Biochemist: What surface of the target does the binder cover?

Structural biologist: The target is a flavoprotein domain-containing protein, possibly just one domain of it. The binder lays two helices across a patch of short helices and loops, where exposed backbone and a phenylalanine sit among charged and polar side chains. Every structure here, and every verdict on binding, is computed rather than measured.

Biochemist: The target sequence is: MTEPTAPDKKPFLYVVVCAAGVARDVGKLITAAQEANWDVGVIATPQGLGFIDATAIEAQTGYPIRSAWRSPGDPRPLPPADAIAVAPATFNTINKWAAGISDTLALGILCEAYGMGIPTVALPYLNSAQAAHPAYHQSLDRLRGMGVRFGSCEPHRPRAGGAAERFRWEEALDLLEPLVSTAR

And the starting design, a 71-residue minibinder, is: SEELERIYEEMYDELEEAVEEYQRTGGRGASHSEAALDRAALLLENFRRAQHAGDEAAQYSYARQFARVMQ

Modelled complex:
Amino acid sequence: MTEPTAPDKKPFLYVVVCAAGVARDVGKLITAAQEANWDVGVIATPQGLGFIDATAIEAQTGYPIRSAWRSPGDPRPLPPADAIAVAPATFNTINKWAAGISDTLALGILCEAYGMGIPTVALPYLNSAQAAHPAYHQSLDRLRGMGVRFGSCEPHRPRAGGAAERFRWEEALDLLEPLVSTAR
Amino acid sequence: SEELERIYEEMYDELEEAVEEYQRTGGRGASHSEAALDRAALLLENFRRAQHAGDEAAQYSYARQFARVMQ
Repeated sequence: MTEPTAPDKKPFLYVVVCAAGVARDVGKLITAAQEANWDVGVIATPQGLGFIDATAIEAQTGYPIRSAWRSPGDPRPLPPADAIAVAPATFNTINKWAAGISDTLALGILCEAYGMGIPTVALPYLNSAQAAHPAYHQSLDRLRGMGVRFGSCEPHRPRAGGAAERFRWEEALDLLEPLVSTAR
Repeated sequence: SEELERIYEEMYDELEEAVEEYQRTGGRGASHSEAALDRAALLLENFRRAQHAGDEAAQYSYARQFARVMQ
């Protein structure tokens, strides 16, 4: 019987980081993914870049963080993604993504992933006032119809501290497991 | 230093509050433009890189630039 056509390479996970304070702990997802035999590359939204420690993350992943399209002289692109986890996924990113807006590198990758058949999951992180907006529910329905699975973290009260403690980073891998097993 | 670690955390918290405000309003009536918040995020990242490099002068310079963008 035929062997896999590719050499022994780890599957590659894109972790897309959006602008929320919980993003400072994205290293937890990176560690969990690496322990599950993923190579990991991080893509940050322009504002999300301010919420992560890029030096520490680049040391952990071995890949440069991407937050903009490449220009001449920029670092080489990340390997192609075998899966994508958006964590944290903010109100802004979810709505733009569902609307097909692709005006940042992160959104461009997310919008293109649908047409490329790349398994994608998202861990929402937003407050309850944002989640009450009817456009948010419509965005979730749209993205679910596209095959995106969403994490279970409930919206937190606006301006409330402590919500980050309930954010389960490892849930991204739990959500991906049935998607990547089926697609493979 | 303890002072620079405290400055980092204050900038981090200020950026988080400003980004949440921007997202809540869709930018309408927000205290800062999207471009200003993009710039502030880059300045905070550069501050943190300078911190890893032990470059205190650069840290203070990025913090001043951050303050100007966020005023």

What is the binding outcome of making Y12I, L15W and E34Y together?

Structural biologist: A large predicted reduction. In the starting design, Y12 on the binder's first helix lies against the target's G21, R24 and F51, hydrogen bonding to the backbone of G21 and F51. Binder L15 rests on the target's G50 and F51, and E34, on the second helix, forms a salt bridge with target K96. The variant cannot be placed reliably, so its contacts are unknown. Losing a ring, adding bulk and removing a charge could each hurt, and I cannot separate them.

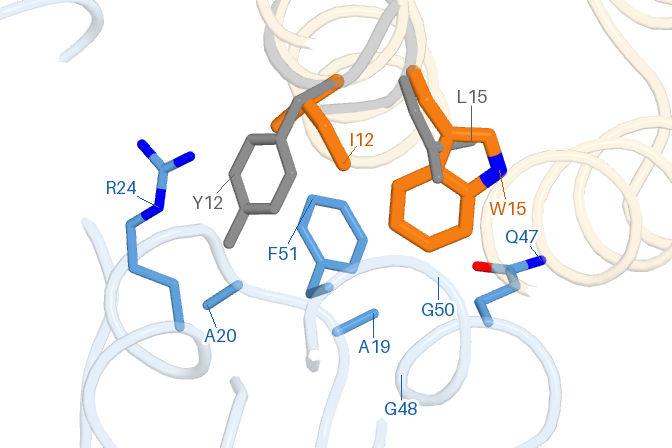
Y12I and L15W laid onto the earlier pose near target R24, G50 and F51, with old side chains gray, new ones orange and target residues blue. The close-ups each come from a single predicted structure, whose polar contacts are dashed; the text follows the consensus of the predictions, so the two can differ.

Biochemist: Would the A41E variant be preferred over the starting design?

Structural biologist: No, the starting design is predicted to bind far better. A41, on the binder's second helix, sits against the target's Q47, and with glutamate there no trustworthy complex emerges. My inference is that a snug spot suited to a methyl group cannot take a long, charged side chain.

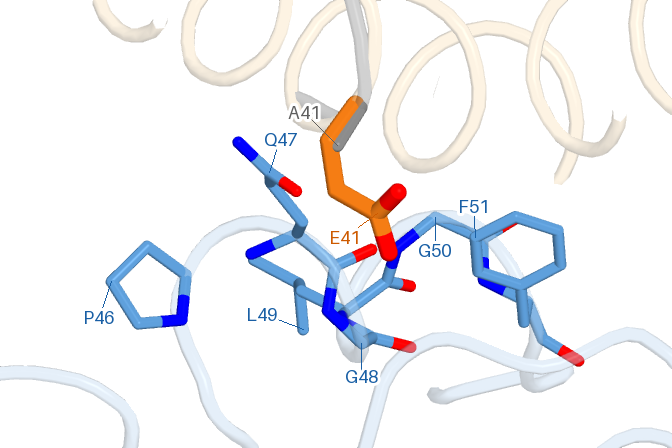
A41E laid onto the earlier pose, beside target Q47, L49 and G50.

Biochemist: Does the R49Y version have improved binding?

Structural biologist: No, predicted binding declines sharply. Binder R49, on the second helix, forms a salt bridge with the target's E58, whereas the tyrosine variant finds no dependable binding position. A rigid, neutral ring may suit this spot less than a flexible, positive chain, though that does not show the bridge itself is essential.

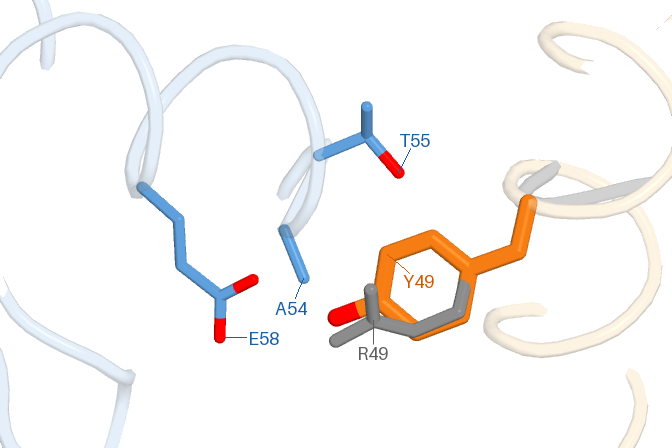
R49Y laid onto the earlier pose, near target A54, T55 and E58.

Biochemist: Is the variant with R24E in the binder a weaker or stronger partner?

Structural biologist: Stronger, the prediction says. The binder's R24, on the first helix, sits close to another positive charge, the target's R159. Glutamate forms a salt bridge with that arginine, hydrogen bonds to target N127 and leans against Q130. Binder E20 also picks up a hydrogen bond to N127. Replacing repulsion with attraction probably explains the gain. This becomes the best design so far, and R24E is carried forward.

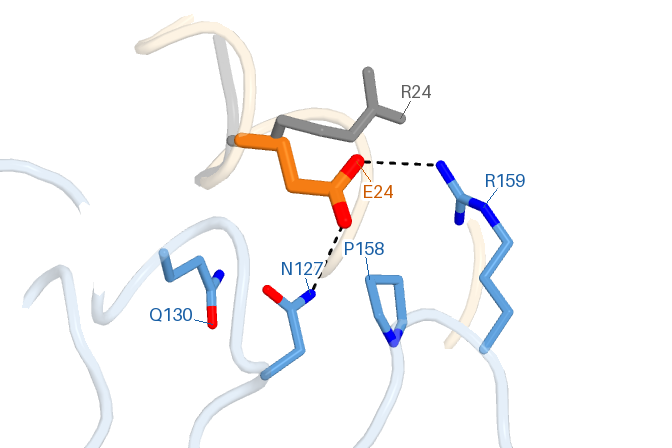
Binder substitution R24E, with target N127, Q130 and R159.

Biochemist: Should V19Q go into an affinity-maturation round?

Structural biologist: No, it is predicted to undermine binding badly. V19, on the binder's first helix, makes a nonpolar contact with the target's F51, and the glutamine variant has no reliable bound arrangement. A compact, greasy side chain presumably covers that ring better than a longer amide that needs hydrogen-bonding partners.

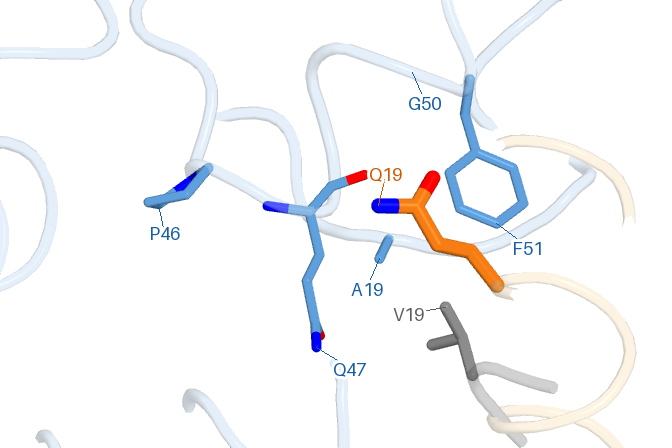
V19Q, with target A19, Q47 and F51.

Biochemist: What does Y8E do to binding?

Structural biologist: It brings a large reduction in the prediction. Tyrosine and glutamate alike only graze the target's R24 from this first-helix position, so the local contacts do not explain it. Farther off, binder E34, R48 and R49 lose their salt bridges to target K96, D53 and E58, while R48 gains a hydrogen bond to the backbone of target I52. The tyrosine may help hold the binder's shape or orientation.

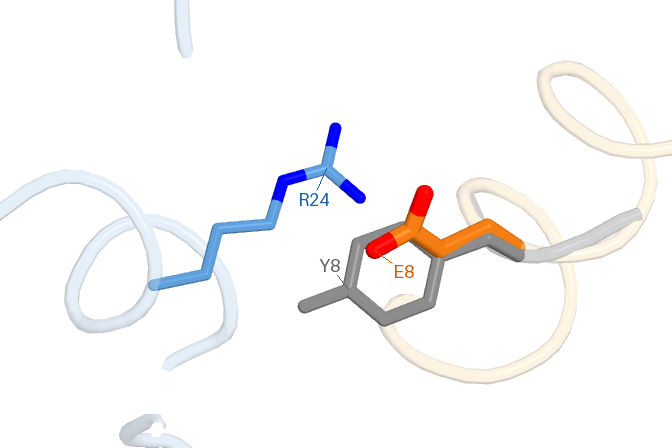
Y8E near target R24, with the old binder laid onto the new pose.

Biochemist: Would R48H be preferred over the best design so far?

Structural biologist: No, the design with arginine is expected to bind much better. R48, on the binder's second helix, both lies against the target's D53 and forms a salt bridge with it. Histidine keeps the touch but loses the bridge. It is shorter and mostly uncharged at neutral pH, which suggests that this aspartate needs a positive partner with reach.

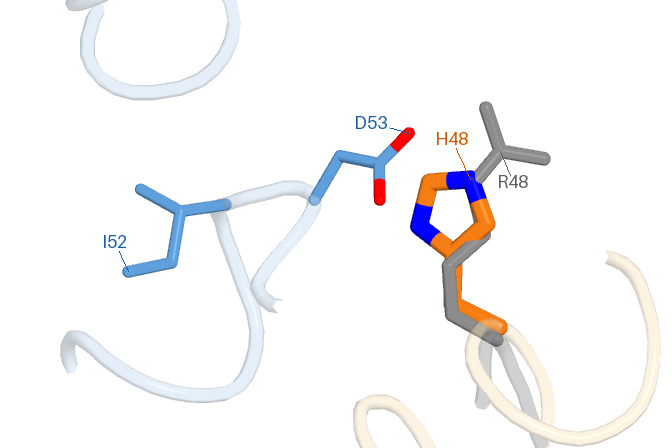
R48H, with target I52 and D53.

Biochemist: Has binding improved in the Y12F version?

Structural biologist: Yes, predicted binding has improved. Phenylalanine keeps the ring against the target's G21, R24 and F51, while giving up the tyrosine's hydrogen bonds to the backbone. The contacts alone do not explain a gain, but perhaps those bonds never repay the cost of stripping water from the hydroxyl. Y12F joins R24E in the best design so far.

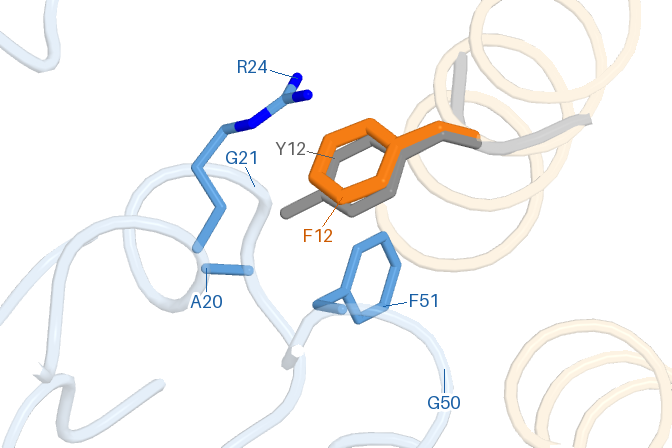
Y12F, with target G21, R24 and F51.

Biochemist: Does Q23E make a weaker or stronger partner?

Structural biologist: Apparently neither, going by the prediction. Q23, on the binder's first helix, rests against the target's N92, and glutamate does the same. The two have nearly the same shape, which may matter more here than charge. Glutamine stays.

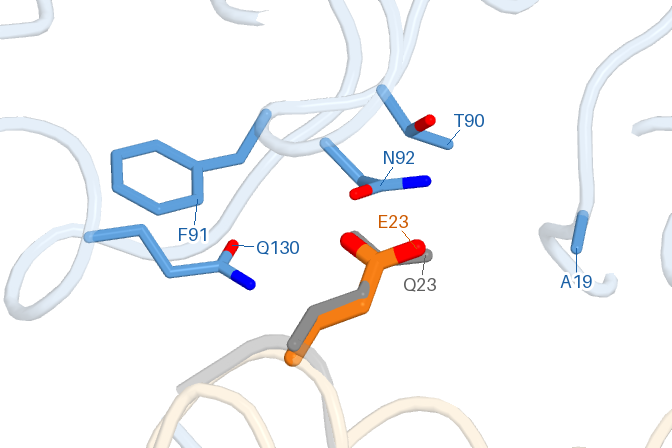
Q23E, with target F91, N92 and Q130.

Biochemist: Is Q71S worth including in affinity maturation?

Structural biologist: It is optional, as predicted binding seems unaffected. This is the binder's C-terminal residue, outside the helices, and neither side chain makes lasting contact with the target. The substitution is not kept.

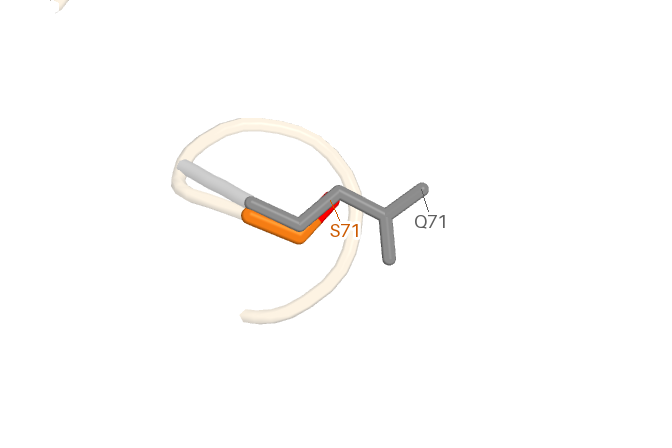
Q71S, with no target residue close enough to be drawn.

Biochemist: What is the outcome of combining E45S, R49K and Y60R?

Structural biologist: A predicted improvement. On the binder's second helix, E45 lies against the target's L49 and A54, while the smaller serine touches only L49. K49 gives up the arginine's salt bridge with target E58 and just brushes A54 and T55. Position 60, on the third helix, stays clear of the target with either residue.

No new bond accounts for the gain. The combination makes the binder more positive, which might suit the acidic area around target D53 and E58, but no single substitution can be credited. The E58 bridge is dispensable in this setting, so its loss alone may not explain R49Y. All three are carried into the best design so far.

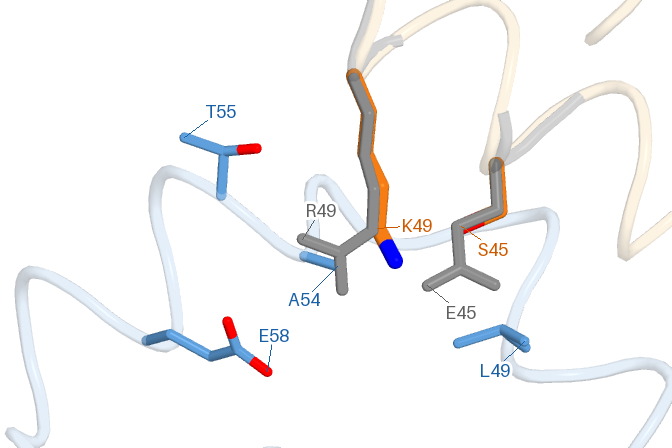
E45S and R49K, with target L49, A54, T55 and E58.

Biochemist: Would the F12R variant be preferred over that design?

Structural biologist: No, the phenylalanine design is predicted to bind far better. Arginine still touches the target's F51, but loses the ring's close fit with G21 and R24 and puts a positive charge beside that target arginine. Binder E9 loses its salt bridge to target R24, and binder L15 and E16 come away from G50 and G21. A new hydrogen bond from binder Q23 to target Q130 does not compensate. Repulsion and poorer fit probably unsettle this part of the first helix.

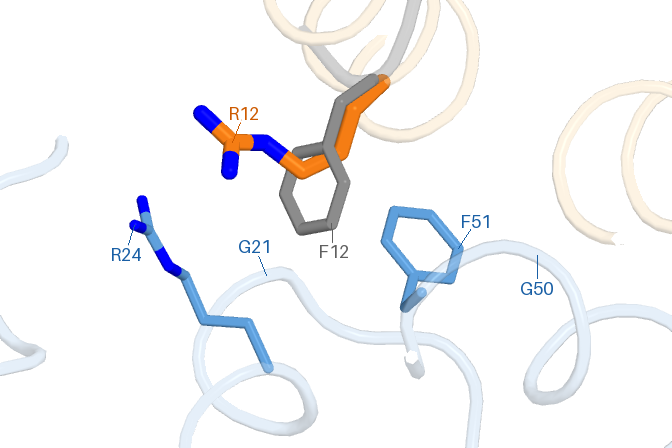
F12R, with target G21, R24 and F51.

Biochemist: On this newer background, does Q23E improve binding?

Structural biologist: No, computed binding is on a par. Like glutamine, glutamate lies against the target's N92, and this time it adds hydrogen bonds to that residue's backbone and to target Q130. Such bonds may merely replace ones made with water. Glutamine again stays.

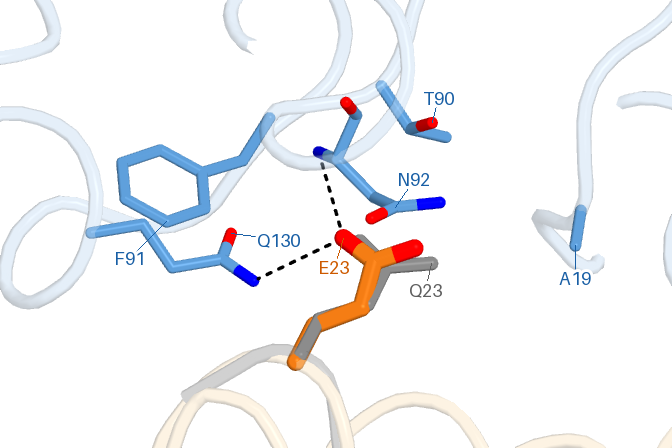
Q23E on the newer background, with target N92 and Q130.

Biochemist: Is a variant with E24D, A41V and L44F a weaker or stronger partner?

Structural biologist: Much weaker, the modelling suggests. The shorter D24 still meets the target's Q130 but loses the glutamate's hydrogen bond to N127. On the second helix, V41 spreads beyond alanine's contact with target Q47 to reach L49 and G50, while F44 hardly meets G50, where leucine sits closely.

Elsewhere, binder E34 loses its bridge to target K96, and binder L37 and S45 part from Q47 and L49. Binder R48 gains hydrogen bonds to the backbone of target L49, G50 and I52. The added bulk may shift the second helix, but the blame cannot be assigned to one substitution.

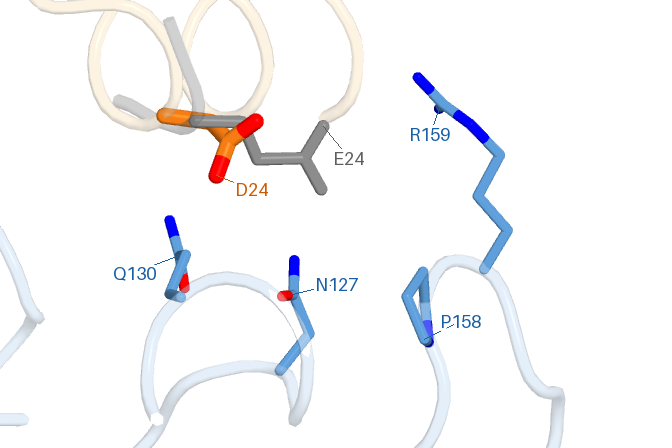
E24D, with target N127, Q130 and R159.

Biochemist: Should E14L, E20N and R60Y go into affinity maturation together?

Structural biologist: They are optional, with no meaningful shift in predicted binding. Binder positions 14 and 60 have no persistent contact with the target before or after. E20, on the first helix, hydrogen bonds to the target's N127 and the backbone of R159, and asparagine loses that hold. Those bonds may be worth little, and so may the arginine at position 60, unless the substitutions offset one another. None is kept.

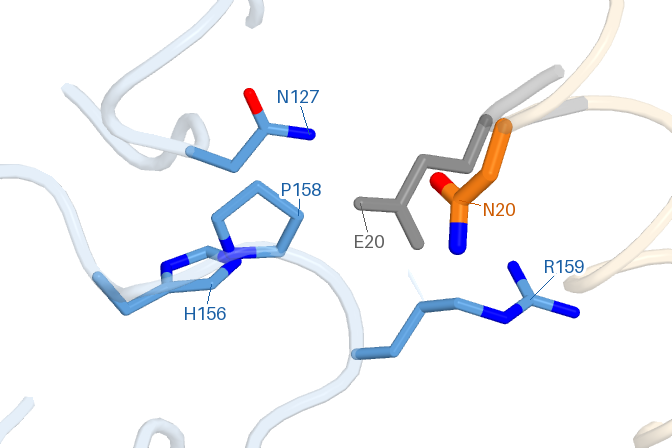
E20N, with target N127, H156 and R159.

Biochemist: Which design is best overall?

Structural biologist: The one carrying Y12F, R24E, E45S, R49K and Y60R. It is predicted to bind far better than the starting design, and its interface is modelled with confidence.

Its sequence is: SEELERIYEEMFDELEEAVEEYQETGGRGASHSEAALDRAALLLSNFRKAQHAGDEAAQRSYARQFARVMQ

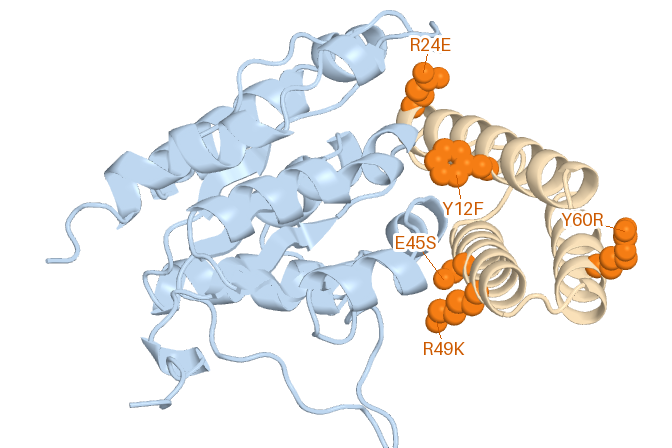
The whole final complex, with the target pale blue, the binder pale orange and the side chains that differ from the start as orange spheres.

Biochemist: So what does this target want from a binder?

Structural biologist: The predictions favor nonpolar cover over the target's G21, G50 and F51, supplied by binder F12, L15, V19 and L44. Position 12 does best with phenylalanine, position 19 prefers valine to glutamine, and position 41 appears to need something small against target Q47.

Around that core, they favor matched charges: arginine at binder position 48 for target D53, and glutamate at 24, near target N127 and R159, although its salt bridge does not persist in the final model. Binder E9 and E34 pair with target R24 and K96, and binder D38 and H52 hydrogen bond to Q47 and D53, but none of these is tested alone. S45, K49 and R60 are favored as a set, while positions 23 and 71 tolerate the changes tried.

The predictions argue against positive charges facing the target's arginines, glutamate at binder position 8 or 41, histidine at 48, tyrosine at 49, and probably extra bulk against the target's G50.